Biochemist: The target is a DUF192 domain-containing protein from Acidobacteriaceae.

Target sequence: MGKQTYCVYNQTRECFLSLGVAPADTTFSRLKGLIGRLKLRFDEGLWVVPSCGVHTVGVLFPLDLIYLDEKFCVIETVEHFPRFRIAPIRAHAASVLELPTHTIYSSQTQPGDQLLICAIEEMASRLSSAAVTHLRGQPQ

Starting binder: RMRYLFSYVKKGGDPEEVVKKIKEMNANPETILFMMYLAKKAGNKELYEVLRKAFEEELKEFFQ

This is the structural model for those sequences.
């Protein structure tokens, strides 16, 4: 059974950060992270949730990190975070994205940017349909 | 802006215009990949192939 993956879209910059982050949302998956991986493919990533910090102990490659609050607003970005480190804790962070290096640079993502995280089908509905949001006013 | 381009891709817009907009907006490879998804779901093979070529060109810039 495949694990659900999610898209990450930067609404502020109008660009995607990833089409396929895997959630690390259990105690085991958060501890494991990307351990054992030889590299992260261009469109792969990890969404560590809930979390206020991550580590790269046992990870074999550097990562871009994006700390998010509960509303998916970017708190902090860290480009090229080295392997075999413990990333700083951010008390207001609700989750952390672990993404391929260059993601932050190519998207120009900065603190304060607003992200969307959802399945690709929902993302397509939200972003490629002109009528969806004003039919409801807000999600239920 | 980008939402209009996504809608245009979904409707099967002109491949030349889509590529023009991708360059004007400096779309990153991940965003082009999303547009490929939209073209594939719409069954537009021509637009999908044009987008795939654009994606490969942008991806080369990351791995120089």
């Amino acid at each position: 059974m495949g694990k659900q993956t999610y898209c990450v879209y930067n609404q502020t910059r109008e660009c995607f950060l990833s089409l396929g982050v895997a959630p690390a949302d259990t105690t085991f998956s958060r501890l494991k992270g990307l351990i054992g991986r030889l590299k992260l493919r261009f469109d792969e990533g990890l969404w560590v949730v809930p979390s206020c910090g991550v580590h790269t102990v046992g990870v074999l490659f550097p990562l871009d990190l994006i700390y998010l609050d509960e509303k998916f607003c970017v708190i902090e970005t860290v480009e090229h975070f080295p392997r075999f480190r413990i990333a700083p804790i951010r008390a207001h962070a609700a989750s952390v994205l672990e993404l391929p290096t260059h993601t932050i640079y190519s998207s120009q993502t900065q603190p304060g940017d607003q992200l969307l995280i959802c399945a690709i089908e929902e993302m397509a509905s939200r972003l490629s349909s002109a009528a969806v949001t004003h039919l409801r006013g807000q999600p239920q | 802006r980008m939402r209009y381009l996504f809608s245009y891709v979904k409707k099967g817009g002109d491949p030349e215009e889509v590529v023009k907009k991708i360059k004007e907006m400096n779309a990153n490879p991940e965003t082009i990949l999303f547009m490929m998804y939209l073209a594939k779901k719409a069954g537009n093979k021509e637009l999908y192939e044009v987008l795939r070529k654009a994606f490969e060109e942008e991806l080369k810039e990351f791995f120089q």

Structural biologist: All the structures and binding changes here are computational predictions, and none is measured.

Biochemist: Does p.Phe62Leu reduce the binder's affinity for the target?

Structural biologist: No, predicted affinity increases. In the binder's fourth helix, Phe62 rests against target Ser106. Leucine keeps that contact and adds target His102, while binder Asn28 also reaches Ser106. The smaller, branched side chain may settle in more easily than a flat ring. Leu62 joins the running best.

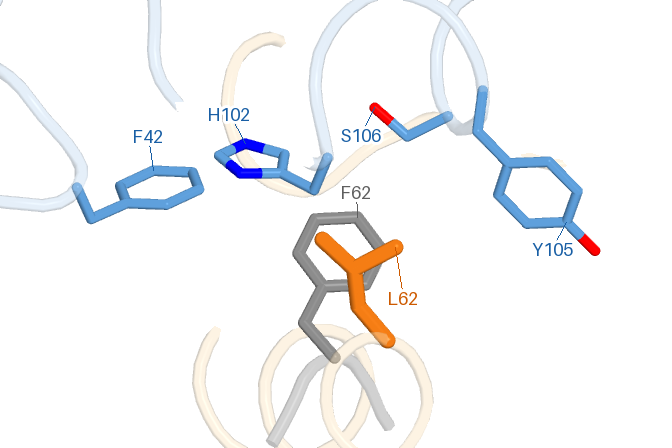
The p.Phe62Leu site near target His102 and Ser106, with the old side chain gray, the new one orange and target residues blue. Each close-up shows one of several predicted models, with close polar atoms joined by dashes; the discussion ignores those that don't recur across predictions.

Biochemist: True or false: relative to the running best, p.Leu33Gln would favor binding.

Structural biologist: False; predicted binding is essentially unaffected. Leucine and glutamine both touch target Leu19 from the binder's third helix, so this spot seems to tolerate a polar tip. Leu33 stays.

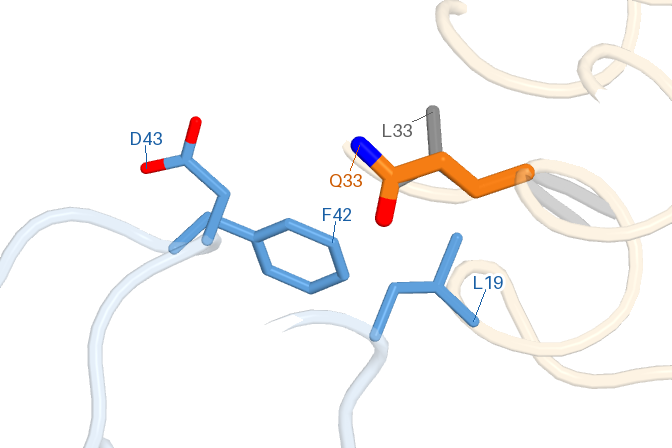
The p.Leu33Gln site with target Leu19, Phe42 and Asp43.

Biochemist: Does p.Asn28Leu strengthen or weaken the complex?

Structural biologist: It weakens the predicted complex greatly, leaving no reliable binding arrangement. Asn28, in the loop before the third helix, hydrogen-bonds to the backbone of target Phe16 and touches Ser106. Leucine is similar in size, but its side chain cannot hydrogen-bond, which probably explains the loss. Asn28 stays.

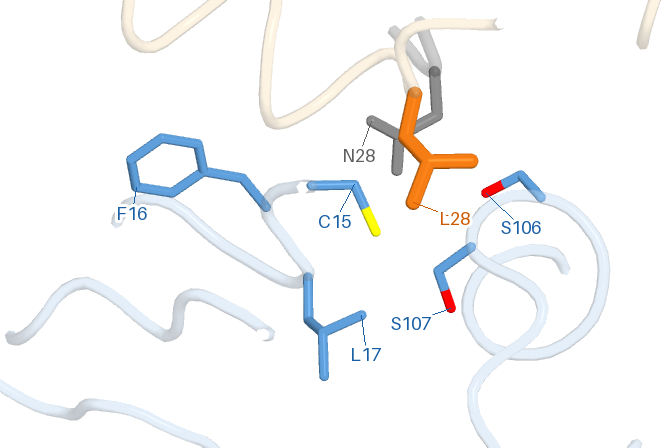
The p.Asn28Leu variant overlaid on the earlier pose, near target Phe16 and Ser106.

Biochemist: Does p.Leu62His improve complementarity at the interface?

Structural biologist: No, modelled binding is far worse, and the binder's placement becomes uncertain. Leu62 lies against target His102 and Ser106. Since phenylalanine also gives a defined complex, a ring alone is unlikely to be the trouble; histidine's polarity is the better suspect. Leu62 is retained.

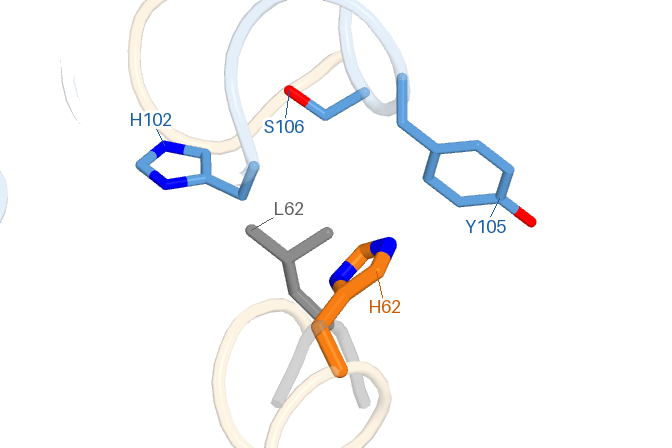
The p.Leu62His variant superimposed on the earlier pose, beside target His102, Tyr105 and Ser106.

Biochemist: And p.Ser7Ala: keep or toss, binding-wise?

Structural biologist: Either, as computed binding hardly moves. Ser7, in the first helix, only grazes target Ser128 and Ser129, and alanine still brushes Ser128. A hydrogen bond from binder Glu30 to target His102 also disappears, at no evident cost. The Ser7 hydroxyl looks dispensable, but the running best is unchanged.

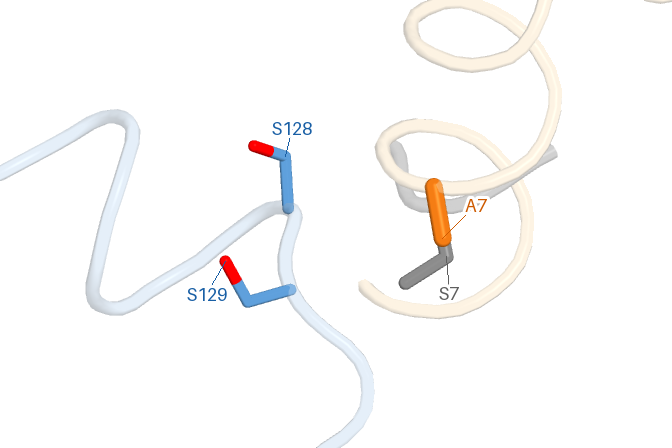
The p.Ser7Ala site with target Ser128 and Ser129.

Biochemist: Does p.Leu38Gln reduce affinity?

Structural biologist: Yes, predicted affinity falls sharply, and no convincing complex emerges. Leu38, in the third helix, meets Ala124 and Ser128 on a target helix. Glutamine would put an amide against the alanine's methyl group, plausibly shedding water without gaining a hydrogen-bond partner. We stay with Leu38.

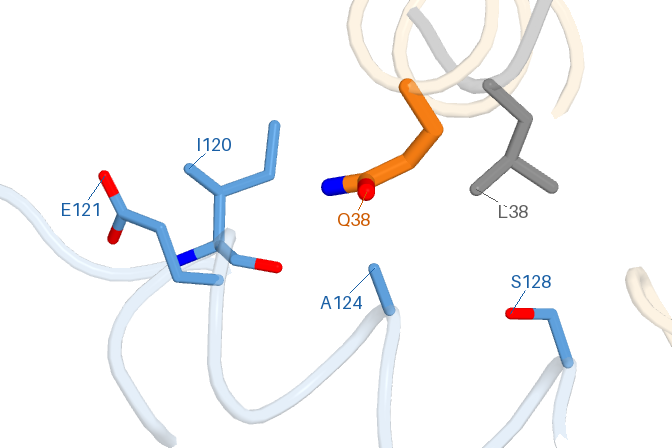
The p.Leu38Gln variant placed on the earlier pose, near target Ala124 and Ser128.

Biochemist: True or false: p.Arg1Phe would favor binding.

Structural biologist: False; it is predicted to disfavor binding strongly. The N-terminal arginine skims target Glu14, whereas Phe1 hydrogen-bonds to it through its own backbone. Binder Met2 trades target Glu14 for Tyr9, binder Phe6 loses target Tyr9 and Phe16, and binder Arg3 and Phe6 reach target Ala131. The first helix appears to shift, perhaps costing more than the new bond returns. The edit is dropped.

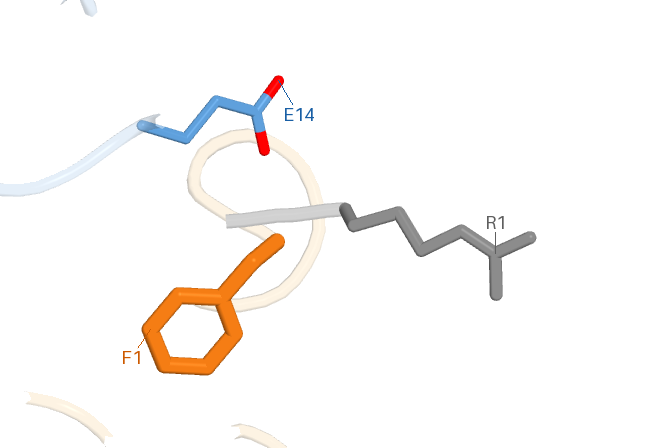
The p.Arg1Phe site with target Glu14.

Biochemist: Does p.Thr31Ile strengthen or weaken the complex?

Structural biologist: It weakens it severely in the prediction, with no trustworthy pose remaining. Thr31, in the third helix, both nestles against target Phe16 and hydrogen-bonds to its backbone. Isoleucine keeps the branched shape but replaces the hydroxyl with a larger nonpolar group. As with binder Asn28, a polar partner for this target strand seems important. Thr31 stays.

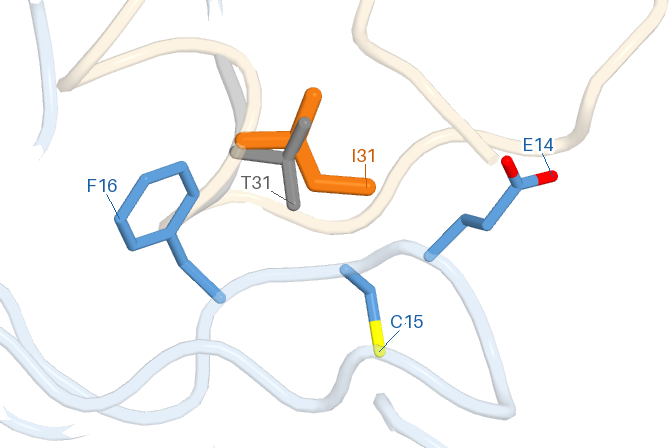
The p.Thr31Ile variant overlaid on the earlier pose, beside target Glu14, Cys15 and Phe16.

Biochemist: Does p.Phe34Leu improve complementarity?

Structural biologist: No, predicted binding worsens greatly, and the binder finds no dependable position. From the third helix, Phe34 fills a hydrophobic patch formed by target Phe16, Leu19, Ile120, Met123 and Ala124. Leucine is also greasy, but probably too small to span that patch from strand to helix. Phe34 remains.

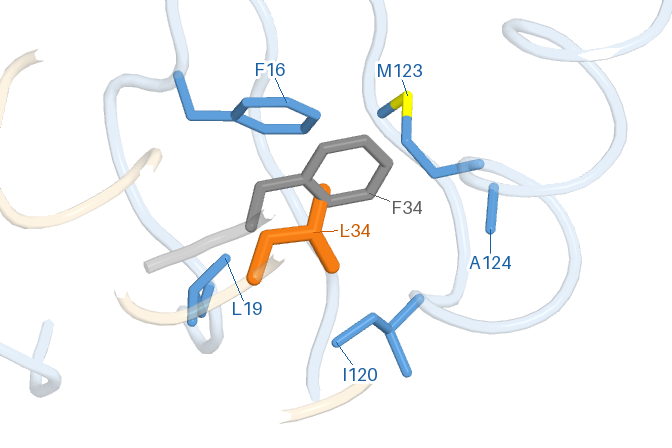
The p.Phe34Leu site with target Phe16, Leu19, Ile120, Met123 and Ala124.

Biochemist: Keep or toss p.Arg1Ser?

Structural biologist: Keep; predicted binding improves. Arg1 has only a glancing contact with target Glu14, and serine lightly touches Glu14 and Gln140. Meanwhile, binder Leu38 loses target Ser128. These contacts don't explain the gain, though a small polar residue may suit this terminus better than bulky arginine or phenylalanine. Ser1 joins Leu62 in the running best.

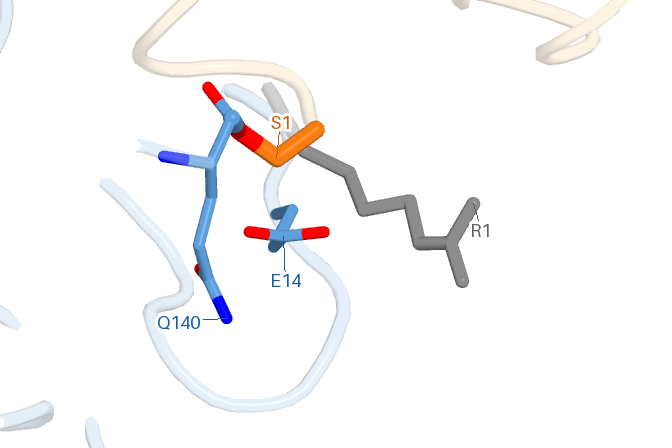
The p.Arg1Ser site with target Glu14 and Gln140.

Biochemist: Does p.Met25Arg reduce affinity?

Structural biologist: No, computed affinity seems steady. Met25, in the second helix, has no consistent contact with the target, while arginine forms a salt bridge with target Glu14. Such pairs often earn little, because both charges give up favorable interactions with water, and that may apply here. Met25 stays.

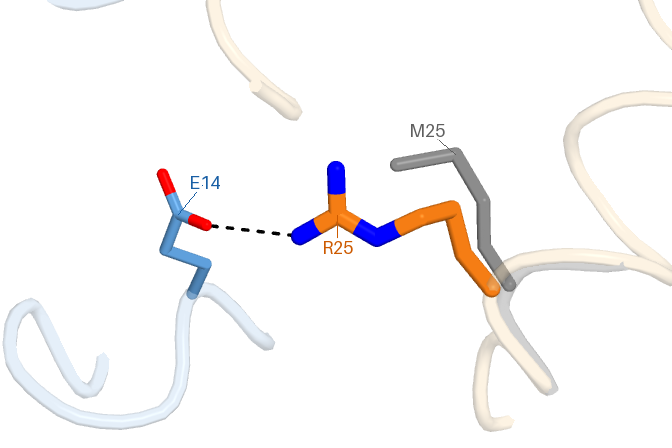
The p.Met25Arg site with target Glu14.

Biochemist: True or false: p.Glu30Gln would favor binding.

Structural biologist: False; expected binding is about the same. Glu30, early in the third helix, lies against target Phe16, Leu17 and Phe42, and glutamine preserves those contacts. With the shape nearly identical, the negative charge appears unnecessary. The running best keeps Glu30.

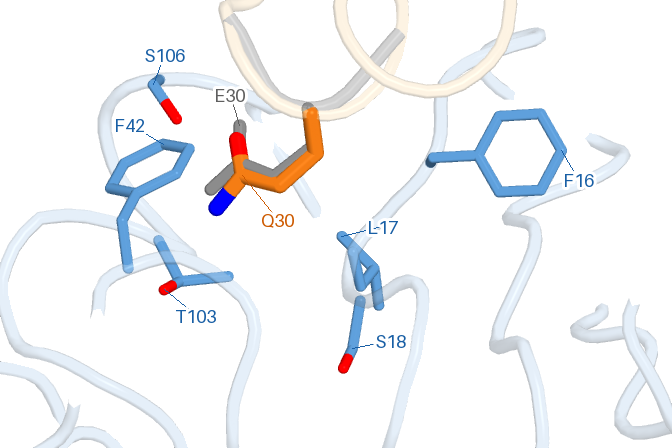
The p.Glu30Gln site with target residues including Phe16, Leu17 and Phe42.

Biochemist: Does p.Phe6Leu strengthen or weaken the complex?

Structural biologist: It weakens the modelled complex. Phe6 reaches from the first helix to target Tyr9, Phe16, Leu127 and Ser128, and leucine retains only Leu127. Binder Met2 picks up target Tyr9, and binder Arg3 hydrogen-bonds to the backbone of target Ser128, but these apparently fail to compensate. Phe6 stays.

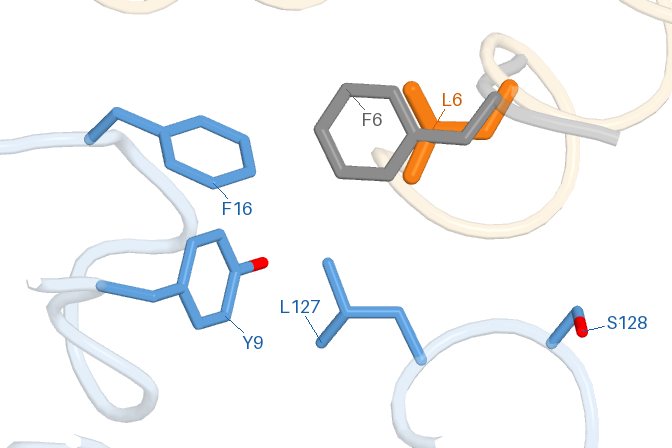
The p.Phe6Leu site with target Tyr9, Phe16, Leu127 and Ser128.

Biochemist: Does p.Glu30Leu improve complementarity?

Structural biologist: No, predicted binding worsens. Leucine keeps glutamate's contacts and adds target Leu19 and Asp43. Binder Arg3, Phe34 and Leu38 also gain contacts, with target Gln11, Leu127 and Ser128 respectively. However, binder Asn28 loses target Ser106, Pro29 loses target Phe42, and Leu62 loses target His102. Given that glutamine is tolerated, this position may prefer a slender side chain with a polar tip. Glu30 is retained.

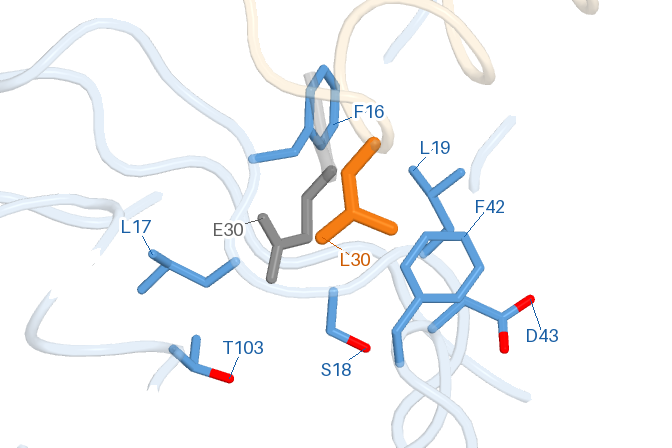
The p.Glu30Leu site with target residues including Phe16, Leu17, Leu19, Phe42 and Asp43.

Biochemist: Keep or toss p.Leu38Phe?

Structural biologist: Toss; computed binding is much worse. Either side chain touches target Ala124, while binder Phe34 gains target Leu127 and binder Phe6 loses target Ser128. Those modest changes don't account for so large a drop, though the ring may crowd the target helix. Together with the glutamine result, it suggests that both size and polarity matter here. Leu38 stays.

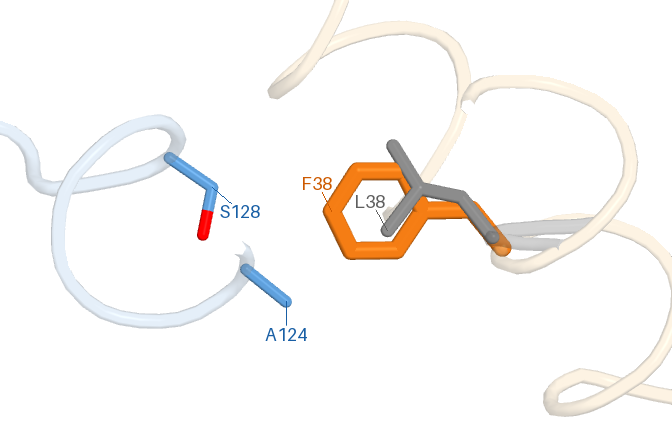
The p.Leu38Phe site with target Ala124 and Ser128.

Biochemist: Does p.Phe6Val reduce affinity?

Structural biologist: No, predicted affinity holds roughly level. Valine gives up target Tyr9 and Phe16 but keeps Leu127 and Ser128. Binder Met2 again reaches target Tyr9, and binder Phe34 gains target Cys7. So the ring seems replaceable, and lost bulk alone cannot explain leucine's poorer result. Keeping the Ser128 contact might matter, but that is tentative. Phe6 remains in the running best.

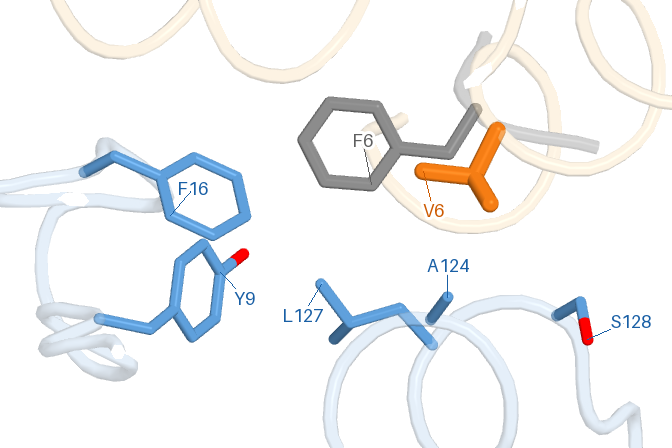
The p.Phe6Val site with target Tyr9, Phe16, Ala124, Leu127 and Ser128.

Biochemist: True or false: p.Phe63Ser would favor binding.

Structural biologist: False; modelled binding is much the same. Phe63, near the end of the fourth helix, leans on target His102. Serine makes no lasting contact, and binder Leu62 loses His102 as well. That cautions against crediting His102 alone for the earlier gain from Leu62. Phe63 stays.

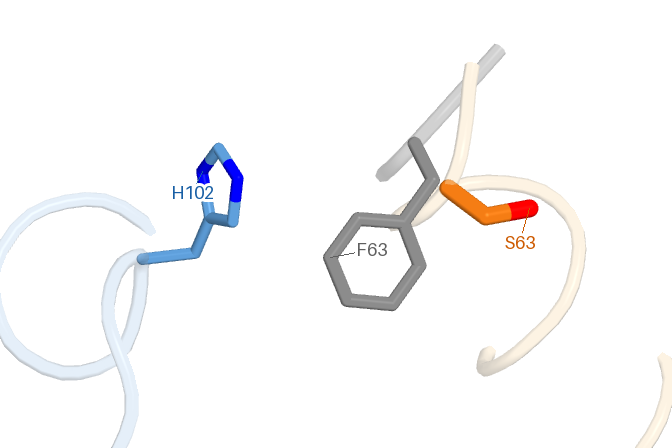
The p.Phe63Ser site with target His102.

Biochemist: Does p.Arg3Leu strengthen or weaken the complex?

Structural biologist: It does neither appreciably in the prediction. Arg3, in the first helix, brushes target Arg126, Leu127, Val132 and Gln140, while leucine settles against Leu127. Swapping loose contacts for a firmer hydrophobic one seems an even trade, so Arg3 stays.

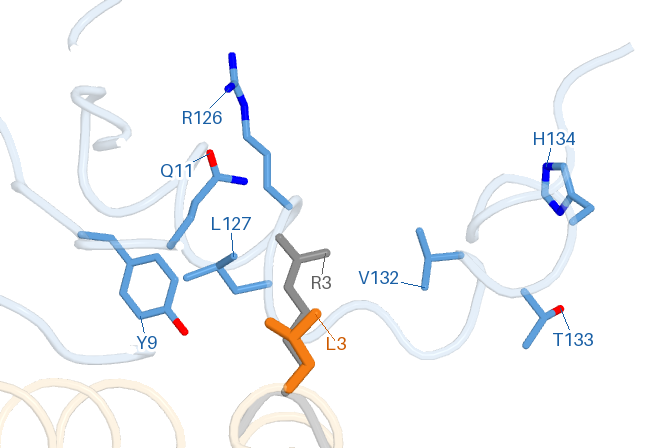
The p.Arg3Leu site with target residues including Arg126, Leu127 and Val132.

Biochemist: Which design is best overall?

Structural biologist: The one carrying p.Arg1Ser/p.Phe62Leu. It is predicted to bind far better than the starting design, and its interface is modelled with confidence.

Its sequence: SMRYLFSYVKKGGDPEEVVKKIKEMNANPETILFMMYLAKKAGNKELYEVLRKAFEEELKELFQ

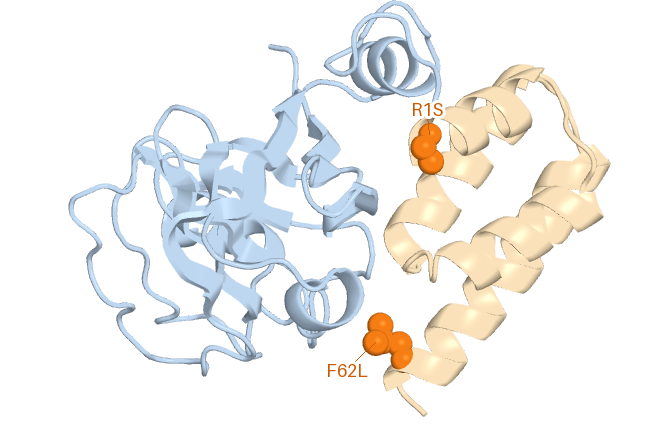
The whole final complex, with the target pale blue, the binder pale orange and the side chains that differ from the start as orange spheres.

Biochemist: What does this target want from a binder?

Structural biologist: The predictions favor a hydrophobic center with polar anchors beside it. Binder Phe34 supplies a large ring to the patch around target Phe16, Leu19, Ile120, Met123 and Ala124, and binder Leu38 offers a medium aliphatic side chain to target Ala124. Binder Asn28 and Thr31 provide compact hydrogen-bonding groups for the backbone of target Phe16. Binder Pro29, Phe55 and Leu59 against target Phe42, and binder Tyr37 against target Ile120, extend the interface, though no edit tests them.

Around that center, the predictions favor glutamate or glutamine at binder position 30, leucine at 62, serine at 1, and phenylalanine or valine at 6. Positions 3, 7, 25, 33 and 63 accept the substitutions tried, without benefit. They argue against replacing the polar anchors with hydrocarbon, shrinking Phe34, and making Leu38 polar or aromatic, as well as against histidine at 62, phenylalanine at 1, and leucine at 6 or 30. An added contact, even a salt bridge, need not improve predicted binding, especially if it unsettles the contacts already there.